The site on 50S ribosomal protein L7ae poses a problem of mixed chemistry: a binder must cover a largely helical, nonpolar patch centred on a phenylalanine while accommodating the lysines and polar groups around it. The binder here was a nanobody, numbered sequentially along its chain, as is the target. All structures and outcomes were predicted by computer, and none was checked by experiment.

Target: MNNAFLTLLGFAQKAGKLVAGEDTVHIALKKRKVKLLIVAGDASDNTKDRANQWKASFNVELLDVLDKDTLSQAIGKSNRALIGVVDQGFATQMLKLNRAPETSESEDALVSESPLDADSMEKTGE

Starting nanobody: EVQLVESGGGLVQAGGSLRLSCVASGITSSSFNMAWYRQPPGNERDWVATIFRGLIIYADSVKGRFTVSRDNAKNTLYLQMNSLEPEDTATYYCWDLKRKIWGQGTLVTVSS

At the start, the nanobody's N33, A35, T50, F52, W95 and L97 surrounded target F11. Framework residues Y37 and W102 met target K14, while W47 lay against target A15, K17 and F90. Each variant was built on the best design so far, the current lead.

## Variant 1: N33D

N33, in CDR1, rested against target F11. As I read the prediction, N33D was a large loss for binding. No reliable pose emerged, perhaps because an uncompensated charge is costly beside an aromatic ring. The starting design remained the lead.

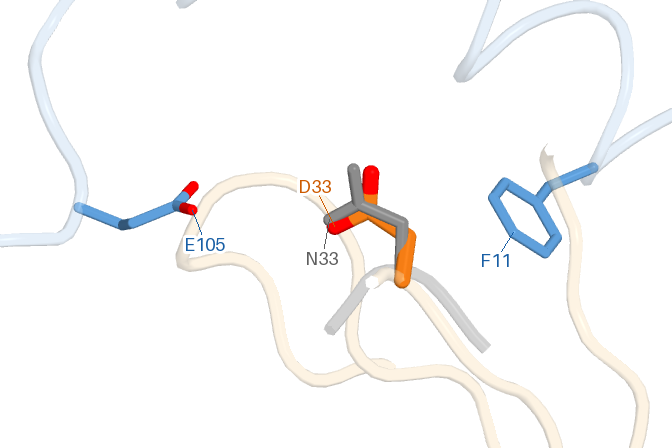
N33D near target F11 and E105, with the old side chain gray, the new one orange and target residues blue, as in all close-ups. These views use one predicted model apiece and draw its polar contacts as dashes; the text goes by what most predictions agree on, which may be fewer bonds.

## Variant 2: N33D and L97K

N33D returned, together with a change at CDR3 L97, which had touched target T7, G10 and F11. The pair was likely a large improvement, and became the current lead. In a shifted pose, D33 lay against F11 and K97 against T7 and F11, although binder D60 approached the like-charged target D87. Since N33D alone had fared badly, L97K made the difference in that background. Possibly the lysine balanced the aspartate's charge while its methylenes preserved packing.

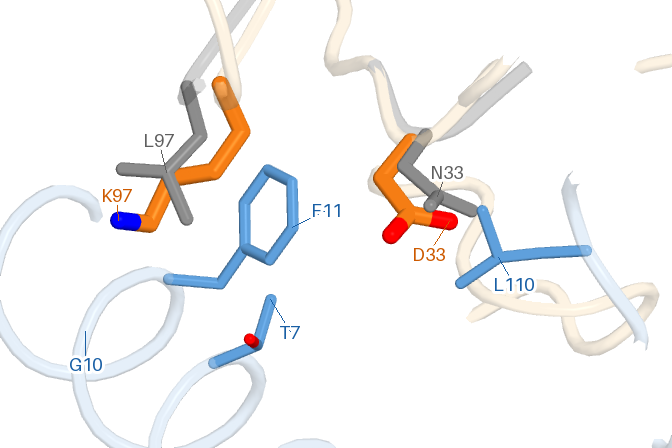
L97K and N33D beside target T7, G10 and F11.

## Variant 3: S29M and A35L

Both changes fell in CDR1, where S29 had no stable contact and A35 touched target F11. This variant was predicted to underperform the current lead by a wide margin, and gave no dependable pose. Leucine may have crowded F11, but the two changes cannot be separated.

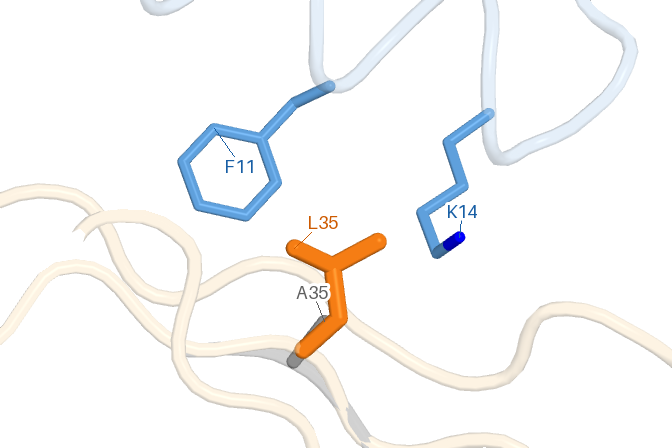
A35L beside target F11 and K14.

## Variant 4: F52E and I56P

In CDR2, F52 covered target A4, T7, L8, F11 and L97, whereas I56 had no lasting contact. Predicted affinity after both changes stood far below that of the current lead, with no convincing pose. Either a carboxylate on the nonpolar patch or a proline constraining the backbone could have been responsible.

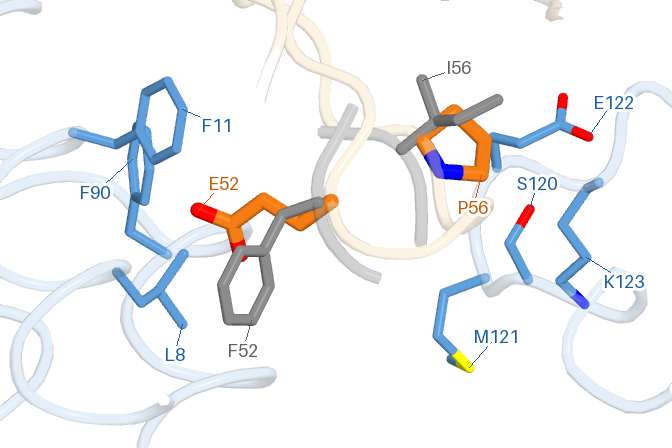
F52E and I56P, with target L8, F11 and F90 among the residues drawn.

## Variant 5: S31V

S31, in CDR1, had no consistent partner on the target. With S31V in place, the target was modelled as engaged about as well as by the current lead. The pose moved and valine reached target V111, a contact outside the main patch that apparently added little. The change was not kept.

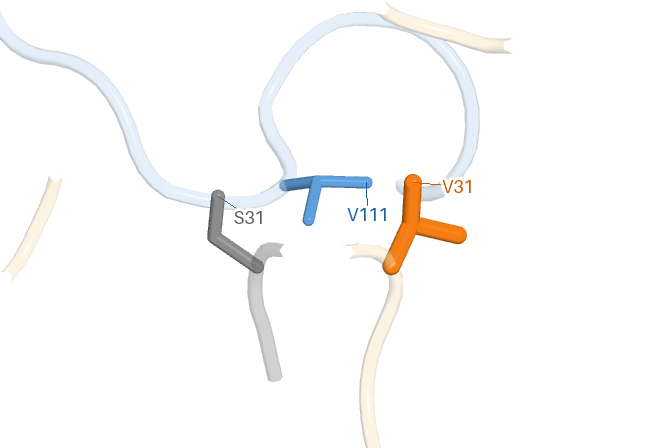
S31V beside target V111.

## Variant 6: F52Y

This change added a hydroxyl to the ring that covered target A4, T7, L8, F11 and L97. To my eye, the prediction made F52Y a heavy loss for binding. The complex had no trustworthy pose, and I suspect the nonpolar surface offered the hydroxyl neither room nor a partner.

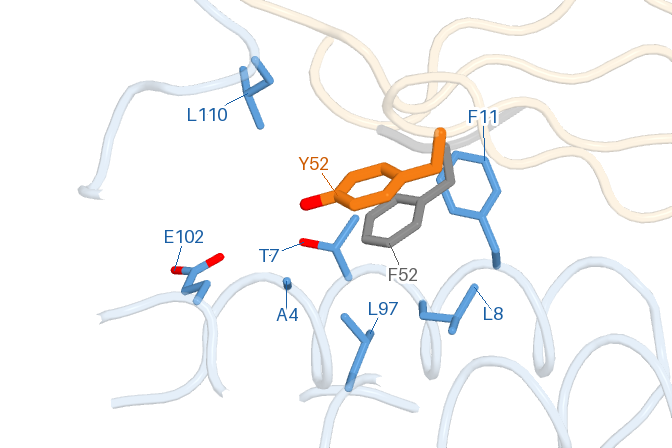
F52Y amid target A4, T7, L8, F11 and L97.

## Variant 7: L55I

L55, in CDR2, leaned on target Q93. L55I was likely an improvement, and was carried forward into a new lead. Isoleucine still met Q93, in an adjusted pose. The contacts do not explain the gain, though branching nearer the backbone may have steadied the loop.

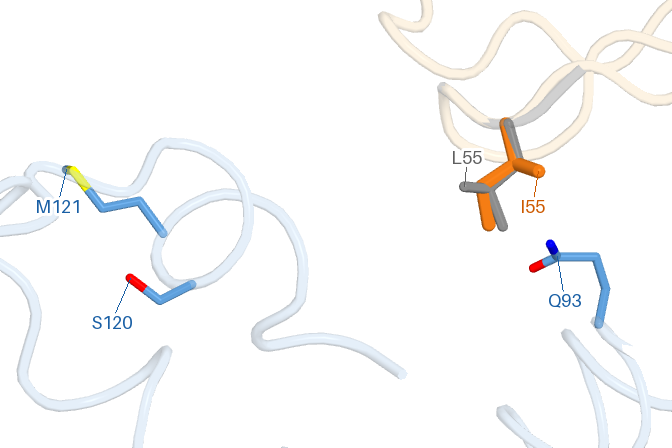
L55I beside target Q93, S120 and M121.

## Variant 8: R53N

In the current lead, R53 of CDR2 formed a hydrogen bond with target N3. R53N was predicted to roughly match that design, and was not adopted. The pose shifted and asparagine found no regular partner, suggesting that the hydrogen bond was worth little.

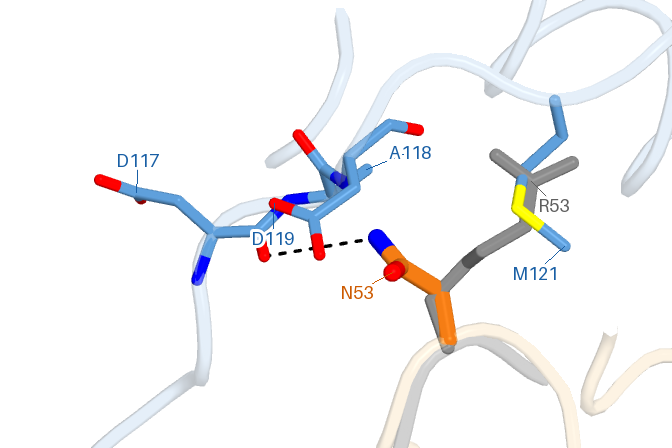
R53N with target D117, A118, D119 and M121.

## Variant 9: W95L

W95, in CDR3, lay against both target F11 and K14. Computed affinity after W95L fell far below the current lead's, and no pose could be assigned with confidence. An indole can cover both an aromatic ring and a lysine's stalk, a span that leucine probably could not manage.

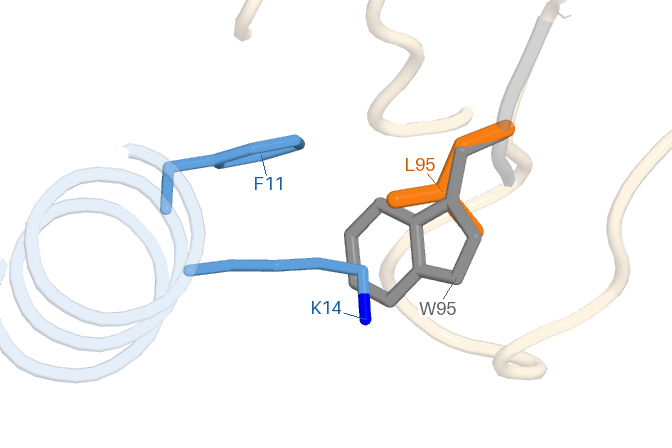
W95L beside target F11 and K14.

## Variant 10: R53Y

Tyrosine replaced the arginine that bonded to target N3. With R53Y, the target was predicted to be engaged less well than by the current lead. The binder moved, and tyrosine only grazed target A4. Because asparagine had given up the same bond harmlessly, the rigid bulk of the ring seems the likelier cause.

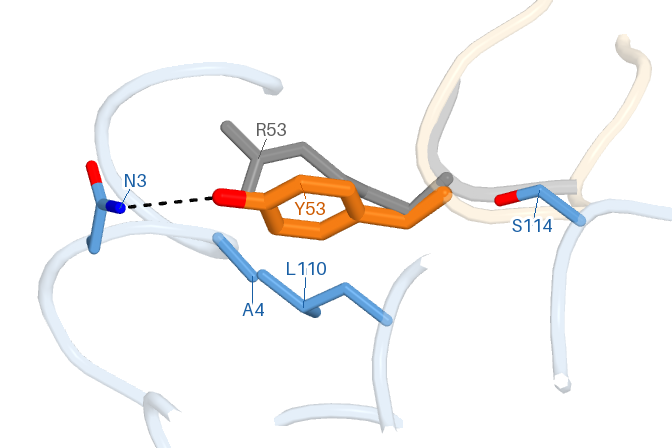
R53Y near target N3 and A4.

## Variant 11: M34V and K97L

CDR1 M34 only brushed target F11, while K97 now lay along target T7, G10 and F11. I read the modelled result as a large loss for binding. No credible pose remained. Restoring leucine recreated the D33 and L97 pairing of variant 1, although M34V may also have disturbed the nanobody's core.

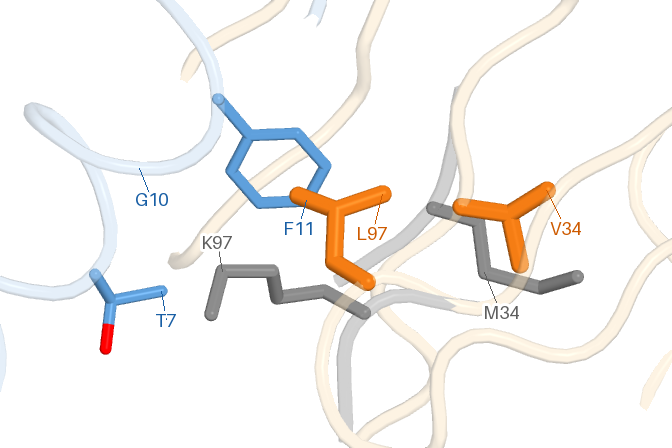
K97L and M34V with target T7, G10 and F11.

## Variant 12: I51D

I51, in CDR2, made only glancing contact with target F11. I51D was likely a wash for binding, and the lead stayed unchanged. Aspartate had no persistent contact, and in the altered pose binder A35 left F11. Position 51 seemed to matter little to the interface, though this says little about how folding would tolerate the charge.

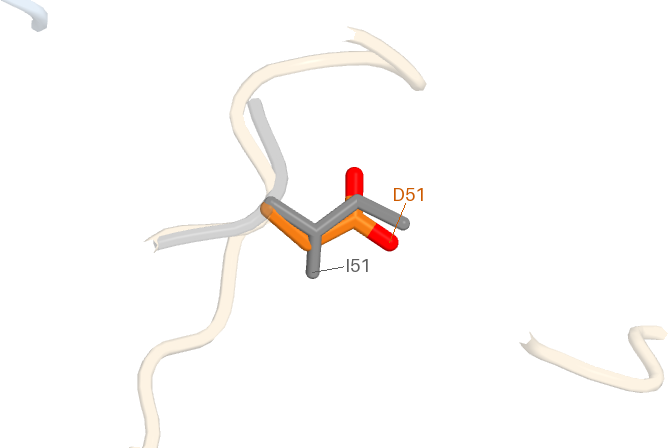
I51D, with no target residue near enough to be drawn.

## Variant 13: I55T

I55 rested on target Q93. Against the current lead, I55T came out about even in the prediction, and was not retained. Threonine kept that contact, while the pose shifted and binder R53 lost its bond to target N3. Threonine branches where isoleucine does, so shape may count for more than hydrophobicity here.

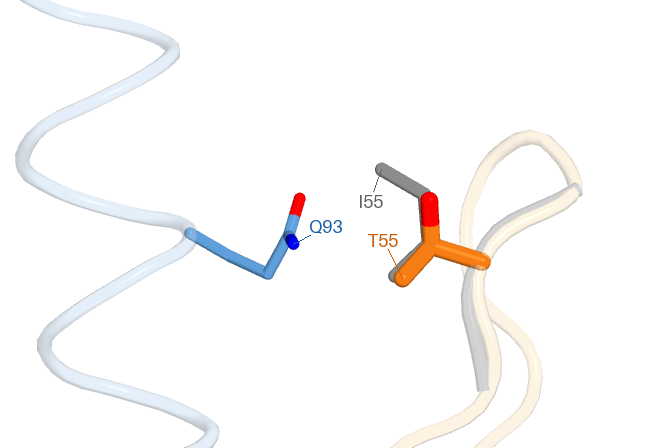
I55T beside target Q93.

## Variant 14: F52K and I57L

F52 sat on the patch around target L8 and F11, and I57, also in CDR2, on target G89, F90 and Q93. Expected affinity after these changes stood far below that of the current lead, without a reliable pose. Burying a charge at 52 or altering the branching at 57 could each have spoiled the fit.

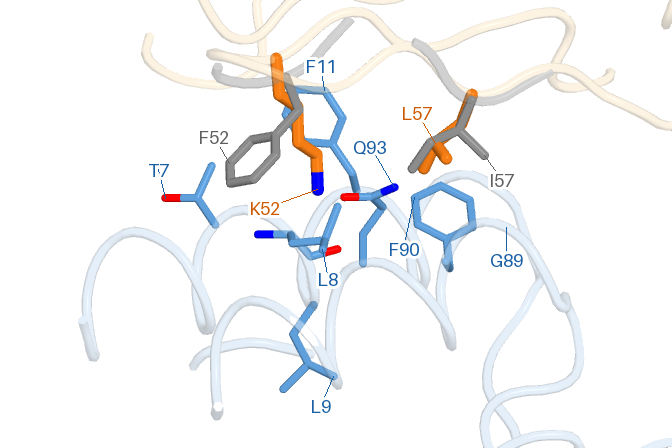
F52K and I57L with target L8, F11, F90 and Q93.

## Variant 15: R53K and K97L

R53 bonded to target N3, and K97 ran along target T7, G10 and F11. With both replaced, the modelled target was engaged far worse than by the current lead. In a shifted pose, K53 touched A4, and L97 touched T7 and F11 but not G10. R53K was never tested alone, but every variant combining D33 with leucine at 97 had fared badly, which points toward K97L.

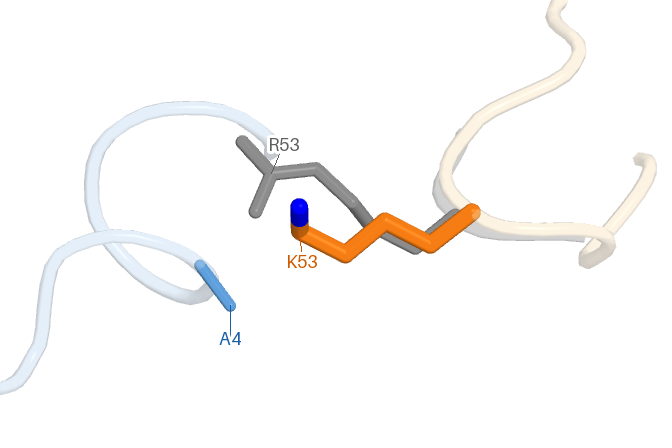
R53K beside target A4.

## Variant 16: I57M

I57 was seated against target G89, F90 and Q93. As I see the prediction, I57M was a large loss for binding. Methionine kept those partners and added target L8, but the pose moved and binder R53 lost its bond to N3. The longer, more flexible chain may have displaced CDR2; reaching further did not mean fitting better.

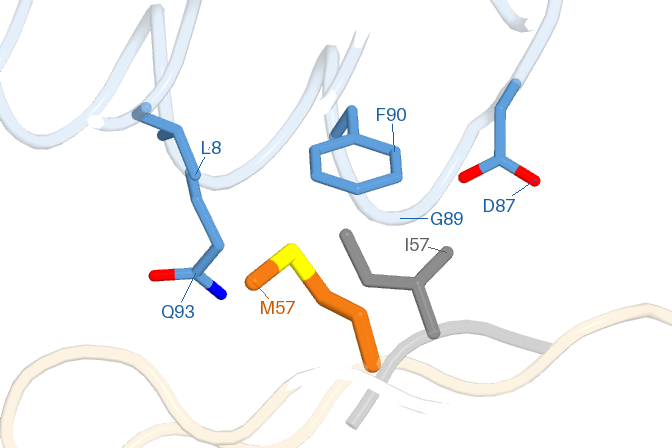
I57M among target L8, G89, F90 and Q93.

## Variant 17: F52V

Valine replaced the ring spanning target A4, T7, L8, F11 and L97. F52V was likely an improvement, and became the current lead. V52 kept T7, L8 and F11, and as the binder resettled, its I55 picked up target L97. A compact, wholly nonpolar group may have let CDR2 seat better, without the polarity that tyrosine, glutamate and lysine had brought.

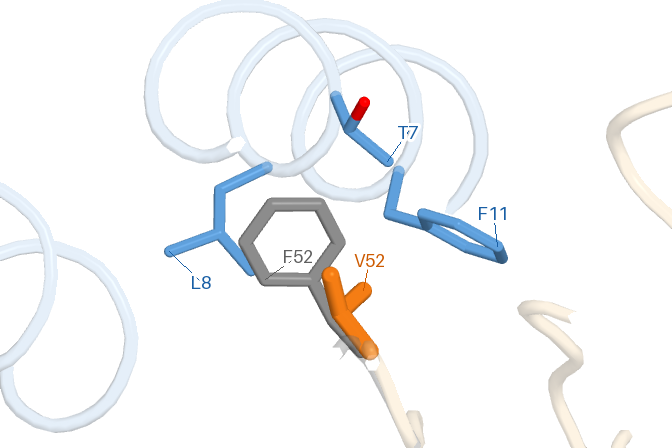
F52V beside target T7, L8 and F11.

## Variant 18: D33A and A35L

D33 now touched target T7 and F11, and A35 touched F11. The pair of changes was predicted to underperform the current lead badly. A33 retained only F11, while L35 met F11 and target K14. The pose shifted, costing binder Y37 its hydrogen bond to the target A15 backbone and binder K97 its contact with G10. Leucine may have wedged the surfaces apart, consistent with variant 3, but losing the aspartate could also have mattered.

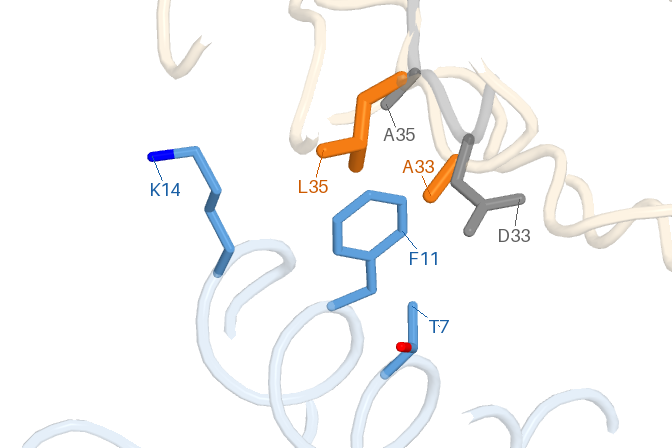
D33A and A35L beside target T7, F11 and K14.

## What the target wants

The best design was variant 17, carrying N33D, F52V, L55I and L97K. It was confidently modelled and predicted to bind far better than the start.

Final nanobody: EVQLVESGGGLVQAGGSLRLSCVASGITSSSFDMAWYRQPPGNERDWVATIVRGIIIYADSVKGRFTVSRDNAKNTLYLQMNSLEPEDTATYYCWDKKRKIWGQGTLVTVSS

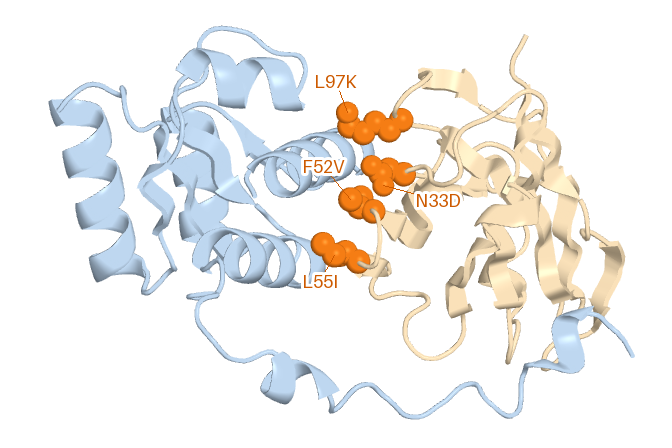
The final complex, with the target pale blue, the binder pale orange and side chains that differ from the start as orange spheres.

The predictions favor a close enclosure of target F11 by binder positions 33, 35, 50, 52, 95 and 97. They prefer compact, nonpolar valine at 52, a broad tryptophan at 95 spanning target F11 and K14, and lysine at 97 when 33 is aspartate. Small alanine at 35 looks prudent, although it was never changed alone.

Along target G89, F90 and Q93, they favor isoleucine at binder 57 and a beta-branched residue, isoleucine or threonine, at 55. Binder Y37, W47 and W102 covered the region of target K14, A15 and K17, with Y37 bonding to the backbone, but none was varied. Binder positions 31, 51 and 53 offered some latitude.

The predictions argue against D33 paired with leucine at 97, tyrosine at 52 or 53, leucine at 95 and methionine at 57. Charge at 52 and bulk at 35 are also suspect, though seen only alongside other changes. Overall, the models favored side chains that fitted this surface over those that simply touched more of it.